The target was a cadherin-like domain-containing protein from Vibrio, possibly represented here by a single domain.

Target sequence: SGDLAYSIDEDGSIRLSQEQLLSQASDVEGDDLTASGLTVGGDATVTQNDDGSFTITPDENFNGDIDISFDISDGSNTVQASADLTVNP

Starting antibody Fv, numbered sequentially along each chain: VH: QVQLVQSGAEVKKPGASVKLSCKASGFEFKYFSMSWVRQAPGQGLEWMGEISVSLGTANYAQKFQGRVTITADTSTSTAYMELSSLRSEDTAVYYCARAVFTLRYTPGDLSIYLLDSWGQGTLVTVSS VL: DIQMTQSPSSLSASVGDKVTITCHASQGIYGNLAWYQQKPGKAPKPLIYAADNLHSGVPSRFSGGGSGADYTLTISSLQPEDFATYYCQQYYGNSSTFGQGTKVEIK

Computed backbone of the complex, before any changes:
Amino acid sequence: SGDLAYSIDEDGSIRLSQEQLLSQASDVEGDDLTASGLTVGGDATVTQNDDGSFTITPDENFNGDIDISFDISDGSNTVQASADLTVNP
Amino acid sequence: QVQLVQSGAEVKKPGASVKLSCKASGFEFKYFSMSWVRQAPGQGLEWMGEISVSLGTANYAQKFQGRVTITADTSTSTAYMELSSLRSEDTAVYYCARAVFTLRYTPGDLSIYLLDSWGQGTLVTVSS
Amino acid sequence: DIQMTQSPSSLSASVGDKVTITCHASQGIYGNLAWYQQKPGKAPKPLIYAADNLHSGVPSRFSGGGSGADYTLTISSLQPEDFATYYCQQYYGNSSTFGQGTKVEIK
């Protein structure tokens, strides 16, 4: 597993691609991997984009830390992964 | 631009099966869910089921369990719906639609689901 | 399956009127509700997601509200292009269901 961390300014947003989310994953099997089920622990909205990326938009005027959780799947097995998003004032 | 193009109208006899297709373009098909919704003449919308293309799993409305099969082919970006043992009351327009998840967290862990793009519909007529 | 009941089944209104449509779920659905507009011969169009969020491009005269098992769609000032049938859809349960629809007709 890897430790993913991101940072944005208050009232901004961030777009996380499949490649970025899957960067935590080991390449041990050679199977096509997908990241899905991306959620946040609070204070933000997640939107799924046409290319499979996710846009995370913190609530208006929020600053602080947002926990990001998601699943990584090879079609048969699913593991949970996480990332941290810091929203600066 | 997201487009969903459905196969053409079908006329079937009772007891037959029909398999409809829905060709997707303009988005990364394998990361989304595809739903099928039907509408009998003069009636409301009726959700039939969906497939999560990324997980390869389908869920069906109880009413159609055992008669409906929903599948997807990522190599052609096409979703399919097959309905068996057709009856006259299965006469309807059948729509495919892309499901988009938007999670807006509030207390209670809400999942957000919207059928944001719809196909043009396919008329299936079941008559003797 | 969660049952969705819309009220009224139909209504007639004049341009400029405020119109309110309600949707009742057989159990609490925690805001997992969308609204759609459908005109004759066309596929439905999304209006509202997550009970109260306007879908992109939807005029601001449309708004949603409610919580628990009871939800509303409001058109603040009805326009000629708003006559259509409106459907709510829940997506909280293991399977989704639509309300039976509300037909809005212009007087």
């Amino acid at each position: 597993s890897g430790d993913l961390a991101y940072s944005i300014d208050e009232d901004g947003s961030i777009r996380l691609s499949q490649e970025q989310l899957l960067s935590q994953a080991s390449d041990v099997e050679g199977d096509d991997l997908t990241a899905s089920g991306l959620t946040v622990g609070g204070d933000a909205t997640v939107t799924q984009n046409d290319d499979g990326s996710f846009t995370i938009t913190p609530d208006e005027n929020f600053n602080g830390d947002i926990d990001i959780s998601f699943d990584i799947s090879d079609g048969s097995n699913t593991v949970q992964a996480s990332a941290d998003l810091t929203v600066n004032p | 631009q997201v487009q969903l193009v459905q196969s053409g109208a079908e006329v079937k006899k009772p007891g037959a099966s029909v398999k409809l297709s829905c060709k997707a373009s303009g988005f990364e098909f394998k990361y989304f869910s595809m739903s099928w919704v039907r509408q009998a003449p003069g009636q409301g919308l009726e959700w039939m089921g969906e497939i999560s293309v990324s997980l390869g799993t389908a869920n069906y409305a109880q009413k159609f369990q055992g008669r409906v099969t929903i599948t997807a082919d990522t190599s052609t970006s096409t979703a399919y719906m097959e309905l068996s043992s057709l009856r006259s009351e299965d006469t309807a327009v059948y729509y495919c639609a892309r499901a988009v998840f938007t999670l807006r967290y509030t207390p209670g862990d809400l999942s957000i689901y919207l059928l944001d793009s719809w196909g043009q519909g396919t008329l299936v007529t079941v008559s003797s | 399956d969660i049952q969705m009941t819309q009220s009224p089944s139909s209504l007639s209104a004049s341009v400029g009127d405020k119109v309110t449509i309600t949707c009742h779920a057989s159990q609490g659905i925690y805001g997992n509700l969308a609204w759609y507009q459908q005109k004759p011969g066309k596929a439905p169009k999304p209006l509202i997601y997550a009970a109260d969020n306007l879908h992109s491009g939807v005029p601001s005269r449309f708004s949603g509200g409610g919580s628990g098992a009871d939800y509303t769609l409001t058109i603040s000032s009805l326009q000629p292009e708003d006559f259509a049938t409106y459907y709510c859809q829940q997506y909280y349960g293991n399977s989704s269901t639509f309300g039976q629809g509300t037909k809005v007709e212009i007087k």

All structures and binding outcomes were computed, and none was measured.

## Design 1

The heavy-chain F27Y/Y31R variant was predicted to bind far more weakly than the starting design, which remained the incumbent. In CDR-H1, Phe27 had packed against target Asp50, while Tyr31 had lain against target Gln18, Thr34, Asp51 and Gly52 and hydrogen-bonded through its backbone to Gln48. The variant could not be placed reliably. Arginine may have been a poor replacement for that broad ring, although neither substitution was tested alone.

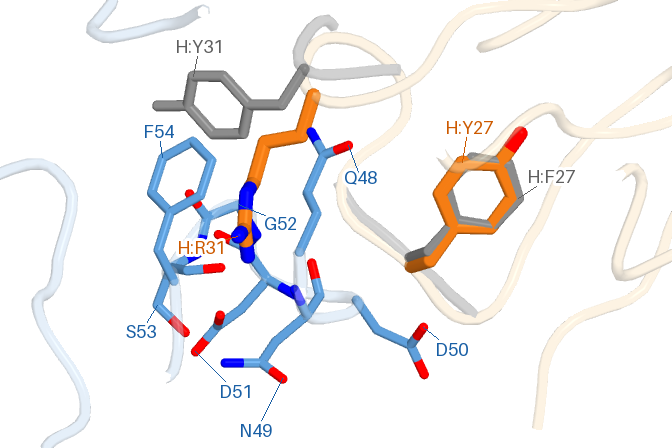
Heavy-chain F27Y and Y31R laid onto the earlier pose near target Gln48, Asp50 and Asp51, with old side chains gray, new ones orange and target residues blue. Here and below, any dashes link polar atoms that lie close in one sampled model; the description keeps to bonds found in a majority of the models.

## Design 2

Heavy-chain T102L/L103T had a higher predicted affinity than the incumbent and replaced it. In CDR-H3, Thr102 had only grazed the target, whereas Leu102 packed on target Thr47. Position 103 exchanged leucine's contact with target Thr39 for packing and a backbone hydrogen bond with Val46. Heavy-chain Phe101 also gained contacts with target Leu38, Thr39 and Gln48, suggesting that the pair seated the loop better along the target strand.

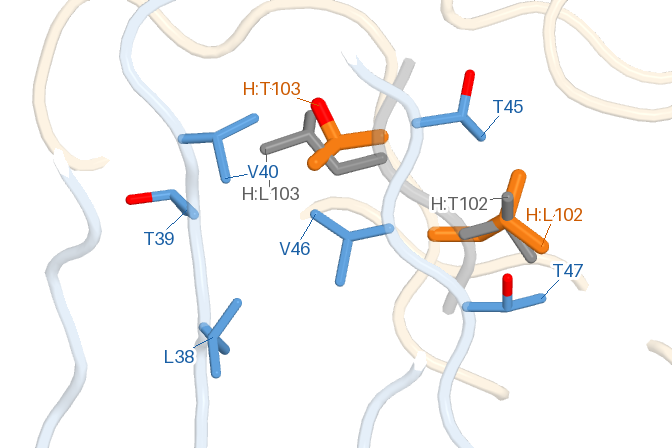
Heavy-chain T102L and L103T beside target Thr39, Val46 and Thr47.

## Design 3

Under heavy-chain Y31F and F101P with light-chain Y49V, predicted affinity fell sharply, and all were discarded. No dependable pose emerged. Phe101 had formed backbone hydrogen bonds with target Gln48, which proline, lacking an amide hydrogen, might have disrupted. However, position 31 also lost its hydroxyl, and the light-chain framework lost a ring that brushed target Thr45, so the cause was unresolved.

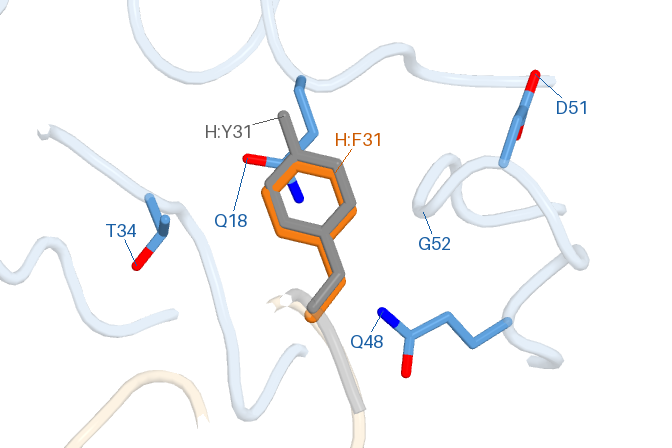
Heavy-chain Y31F with target Gln18, Thr34, Gln48, Asp51 and Gly52.

## Design 4

The heavy-chain Y31R/L55P variant looked, in prediction, like a much weaker binder than the incumbent and was dropped. Its placement was uncertain. Leu55 in CDR-H2 had only skimmed the target around Ser73 and Thr78, so the repeated loss of Tyr31 seemed the likelier cause, though proline could also have distorted its loop.

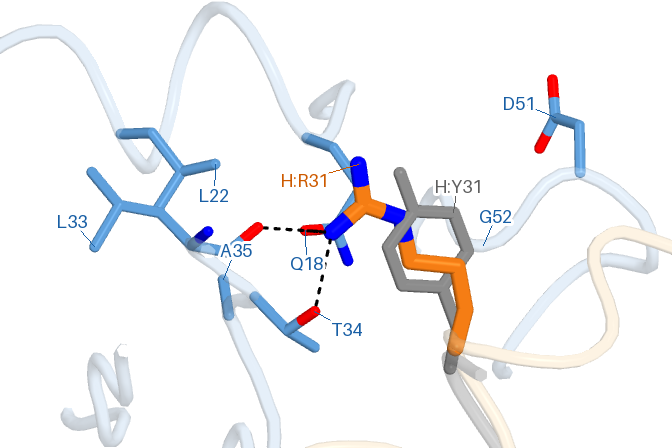
Heavy-chain Y31R near target Gln18, Thr34, Asp51 and Gly52.

## Design 5

For heavy-chain E28S/G56R/Y105G, predicted affinity exceeded the incumbent's, and all were carried forward. Ser28 preserved glutamate's contacts with target Asp50 and Asp51 while removing a negative charge beside them. Arg56 reached target Gly75, where glycine had made no steady contact. Gly105 traded tyrosine's packing on target Gly42 for a backbone hydrogen bond with Ala44, and heavy-chain Pro107 met target Gly41. Charge relief and a closer backbone approach could both have contributed.

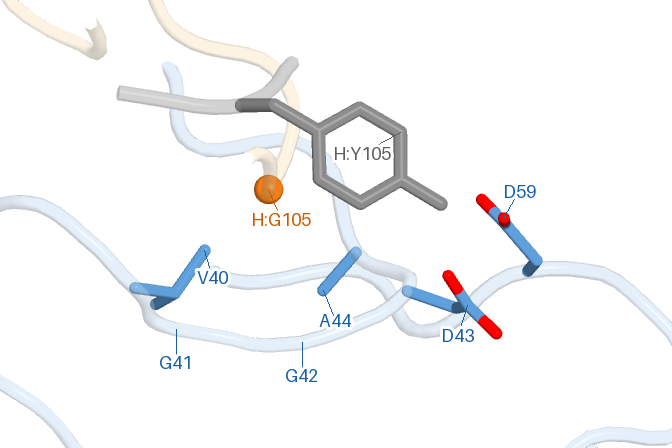
Heavy-chain Y105G beside target Gly41, Gly42 and Ala44.

## Design 6

With heavy-chain F32V and R98V, modelled affinity dropped steeply, and the incumbent stood. Phe32 had packed on target Gln48 and Asp50, and Arg98 had formed a salt bridge with Asp50. Valine offered neither the reach nor the charge, which may explain why no reliable complex was obtained.

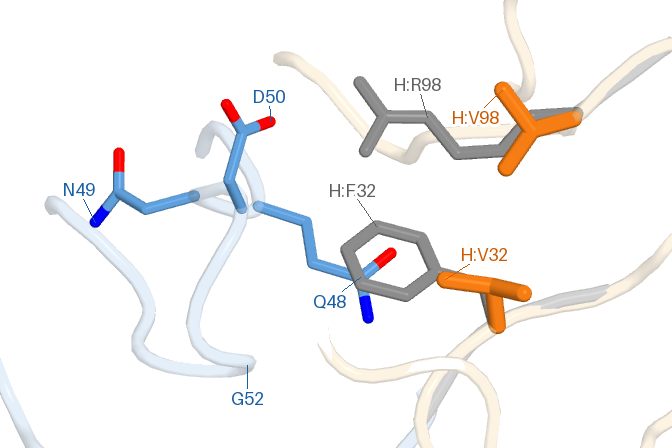
Heavy-chain F32V and R98V laid onto the earlier pose near target Gln48 and Asp50.

## Design 7

The heavy-chain S54P/F101N variant was predicted to bind better and became the incumbent. Pro54 kept serine's contact with target Thr34, added packing on Ser36 and made a backbone hydrogen bond to Ser73. Asn101 retained the backbone bonds to target Gln48, packed on Val46 and Gln48, and hydrogen-bonded to the Leu38 backbone, which phenylalanine's ring could not do.

Heavy-chain Val100 also gained packing on target Gln48, and heavy-chain Thr106 paired with the target Val40 backbone. These gains apparently outweighed lost packing at heavy-chain positions 27, 28 and 107.

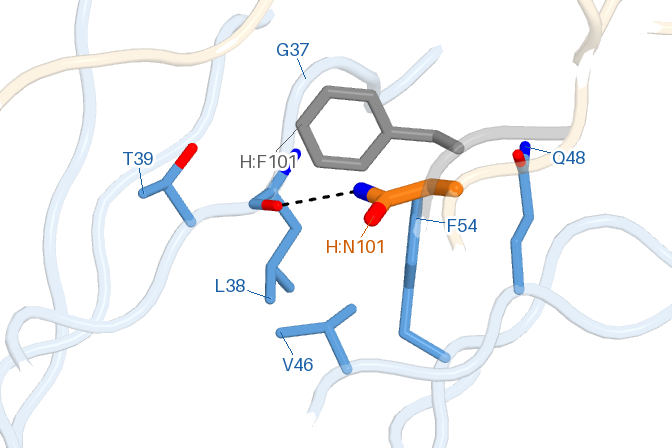
Heavy-chain F101N among target Leu38, Val46 and Gln48.

## Design 8

Heavy-chain S28R/R104Y had a far lower predicted affinity than the incumbent and was set aside. Arg28 restored contacts with target Asp50 and Asp51 that had faded for serine. Tyr104 packed on target Thr45 but forfeited arginine's salt bridge with Asp59, while heavy-chain residues 54, 100 and 101 lost packing. The new contacts apparently could not compensate.

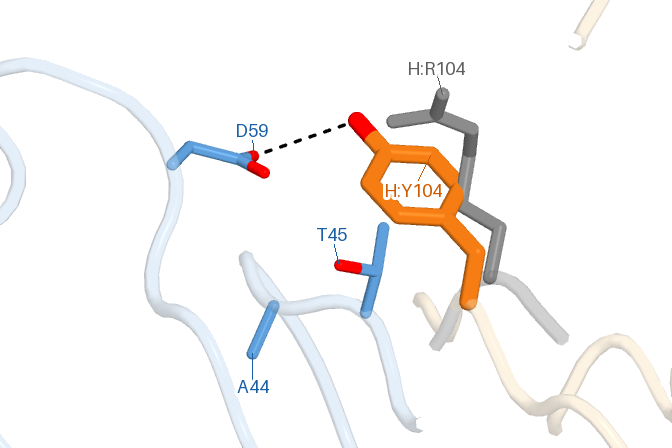
Heavy-chain R104Y near target Thr45 and Asp59.

## Design 9

Under heavy-chain F32S and light-chain Y49L, computed affinity declined greatly, and neither was kept. The model found no trustworthy pose. Light-chain Tyr49 had touched target Thr45 and Thr47 only lightly, so removal of the Phe32 ring from target Gln48 and Asp50 was the more plausible explanation.

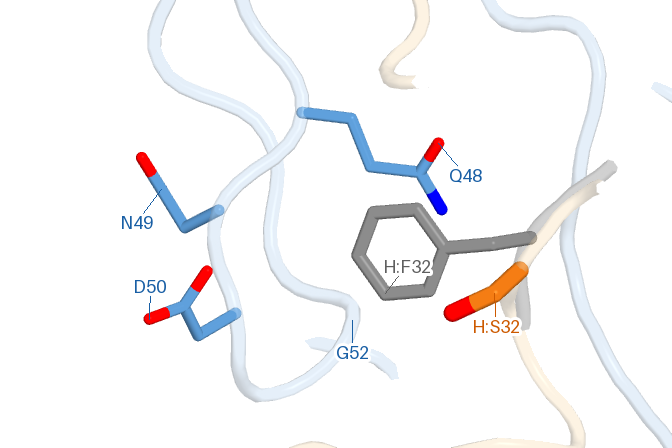
Heavy-chain F32S beside target Gln48 and Asp50.

## Design 10

The heavy-chain T103L/G108A variant appeared a weaker binder than the incumbent in prediction and was not retained. Leu103 kept the backbone bond to target Val46 and added packing on Thr39 and Val46, while Ala108 lost glycine's marginal contact with Thr39. The bond between heavy-chain Thr106 and target Val40 disappeared, as did some packing by heavy-chain Val100 and Asn101. The added bulk may have unsettled the loop.

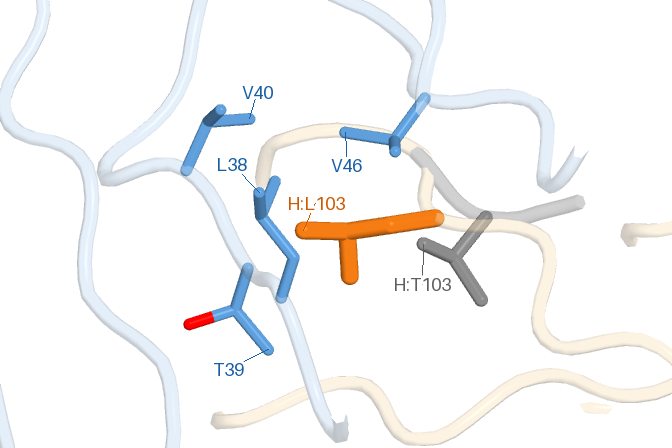
Heavy-chain T103L with target Thr39, Val40 and Val46.

## Design 11

For heavy-chain F32Y/V100L, predicted affinity was much lower, leaving the incumbent unchanged. Tyr32 preserved the ring's packing and added hydrogen bonds to the backbone of target Asn49 and Asp50. Yet Leu100 scarcely reached target Gln48, on which valine had packed, and heavy-chain Asn101 lost its packing and backbone pairing there. The larger side chains may have crowded this site.

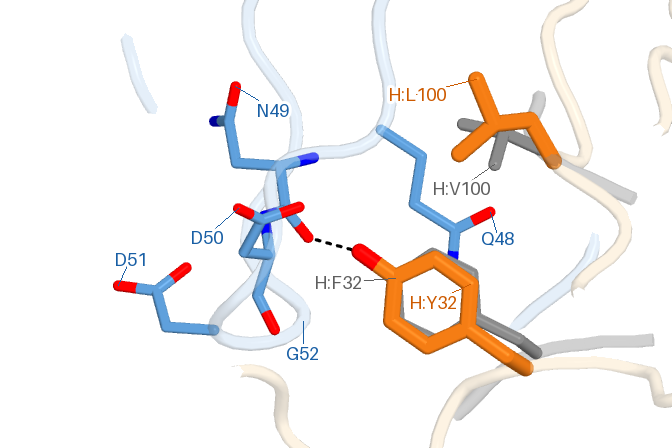
Heavy-chain F32Y and V100L near target Gln48, Asn49 and Asp50.

## Design 12

Under heavy-chain V100L and T103L, expected affinity moved downward, and the incumbent held. Leu100 packed on target Gln48 as valine had, but Leu103 exchanged the backbone bond with target Val46 for packing on Thr39. Heavy-chain Asn101 lost its bond to target Leu38. Together with designs 2 and 10, this suggested that threonine suited position 103 better than leucine.

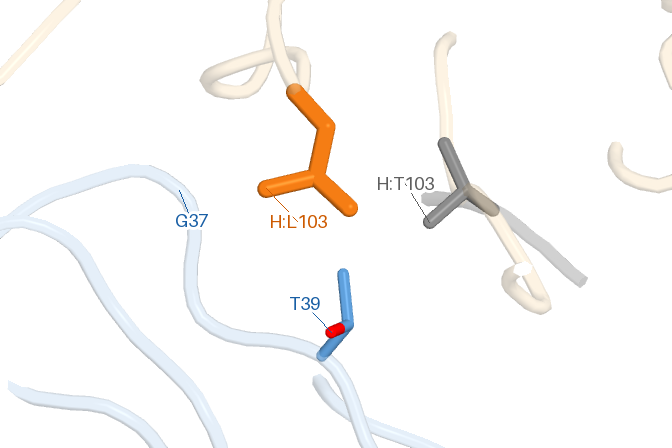
Heavy-chain T103L near target Gly37 and Thr39, with the old binder laid onto the new pose.

## Design 13

The heavy-chain S28N/P54S variant was modelled as a stronger binder and became the incumbent. Asn28 made no steady contact, where serine had made little. The restored Ser54 kept its packing on target Thr34 and hydrogen-bonded to Ser36, while proline's backbone bond to Ser73 was lost. Heavy-chain Leu110 gained packing on target Thr39, although Val100 and Asn101 of the same chain lost some. The polar pairing may have helped, and the reversion hinted that Asn101 had mattered more than Pro54 in design 7.

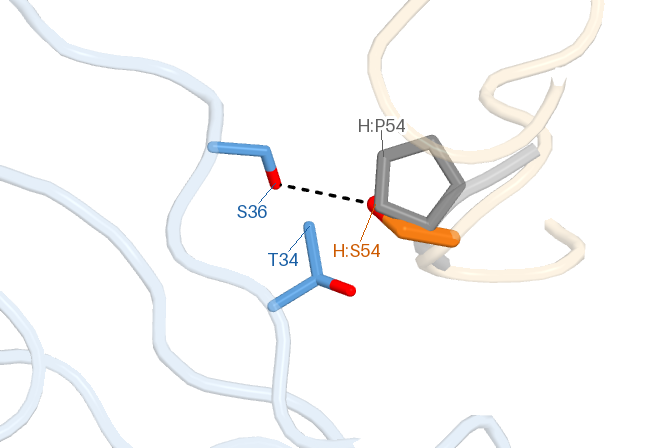
Heavy-chain P54S beside target Thr34 and Ser36.

## Design 14

Heavy-chain Y31F/Y113N had a predicted affinity far below the incumbent's and was discarded. Phe31 reproduced tyrosine's contacts, and Asn113 lost only a glancing contact with target Gly37. The contacts did not explain the decline, though the missing hydroxyl or reduced support for CDR-H3 might have mattered.

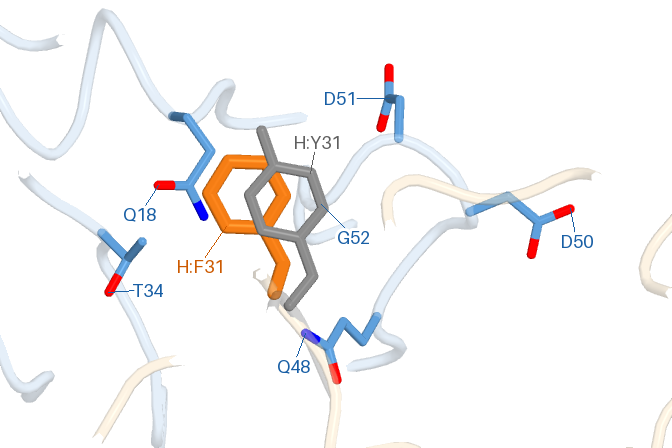
Heavy-chain Y31F with target Gln18, Thr34, Gln48, Asp51 and Gly52.

## Design 15

With heavy-chain V100E and N101D, predicted affinity fell markedly, and neither was adopted. Glu100 packed on target Gln48, which valine had only brushed, but Asp101 lost asparagine's bonds to target Leu38 and Gln48 and paired with the Gly37 backbone instead. The pose shifted, breaking the contacts of heavy-chain residues 102 to 104 with target Thr47, Val46 and Asp59. Aspartate's side chain cannot normally donate a hydrogen bond, and the acidic target may have repelled the added charges.

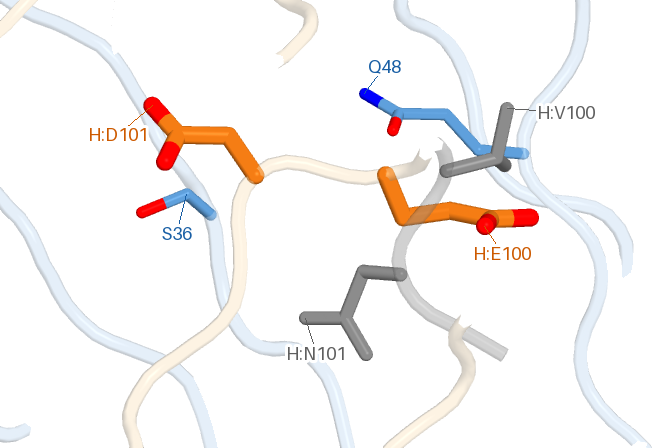
Heavy-chain V100E and N101D near target Ser36 and Gln48, with the old binder laid onto the new pose.

## The final design and the target's preferences

Design 13 was the best overall, with a confidently modelled interface and a predicted affinity far above that of the start. It carried heavy-chain E28N, G56R, F101N, T102L, L103T and Y105G.

Final sequence: VH: QVQLVQSGAEVKKPGASVKLSCKASGFNFKYFSMSWVRQAPGQGLEWMGEISVSLRTANYAQKFQGRVTITADTSTSTAYMELSSLRSEDTAVYYCARAVNLTRGTPGDLSIYLLDSWGQGTLVTVSS VL: DIQMTQSPSSLSASVGDKVTITCHASQGIYGNLAWYQQKPGKAPKPLIYAADNLHSGVPSRFSGGGSGADYTLTISSLQPEDFATYYCQQYYGNSSTFGQGTKVEIK

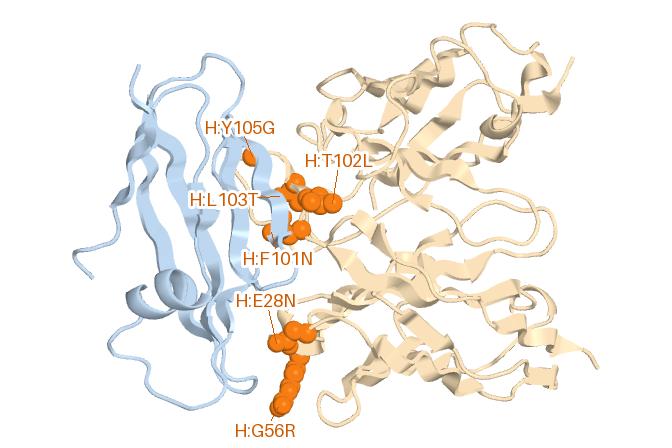
The final complex, with the target pale blue, the binder pale orange and side chains differing from the start as orange spheres.

The predictions favored an interface carried by the heavy chain, with CDR-H3 bonded to the backbone of target Leu38, Val40, Ala44, Val46 and Gln48. That loop fared best with a compact valine at 100, a neutral hydrogen-bond donor in Asn101, hydrophobic Leu102 against target Thr47, and small residues in Thr103 and Gly105. Around it, heavy-chain Tyr31 and Phe32 supplied aromatic packing near target Gln48 to Gly52, and Ser54 offered a hydroxyl to target Ser36. Heavy-chain Lys30, Arg98 and Arg104 formed salt bridges with target Asp32, Asp50 and Asp59, respectively.

Because substitutions were always combined, individual assignments remained inferences. The predictions nevertheless disfavored replacing either aromatic residue, even conservatively, removing Arg98 or Arg104, placing leucine at 100 or 103, and introducing acidic residues at 100 and 101.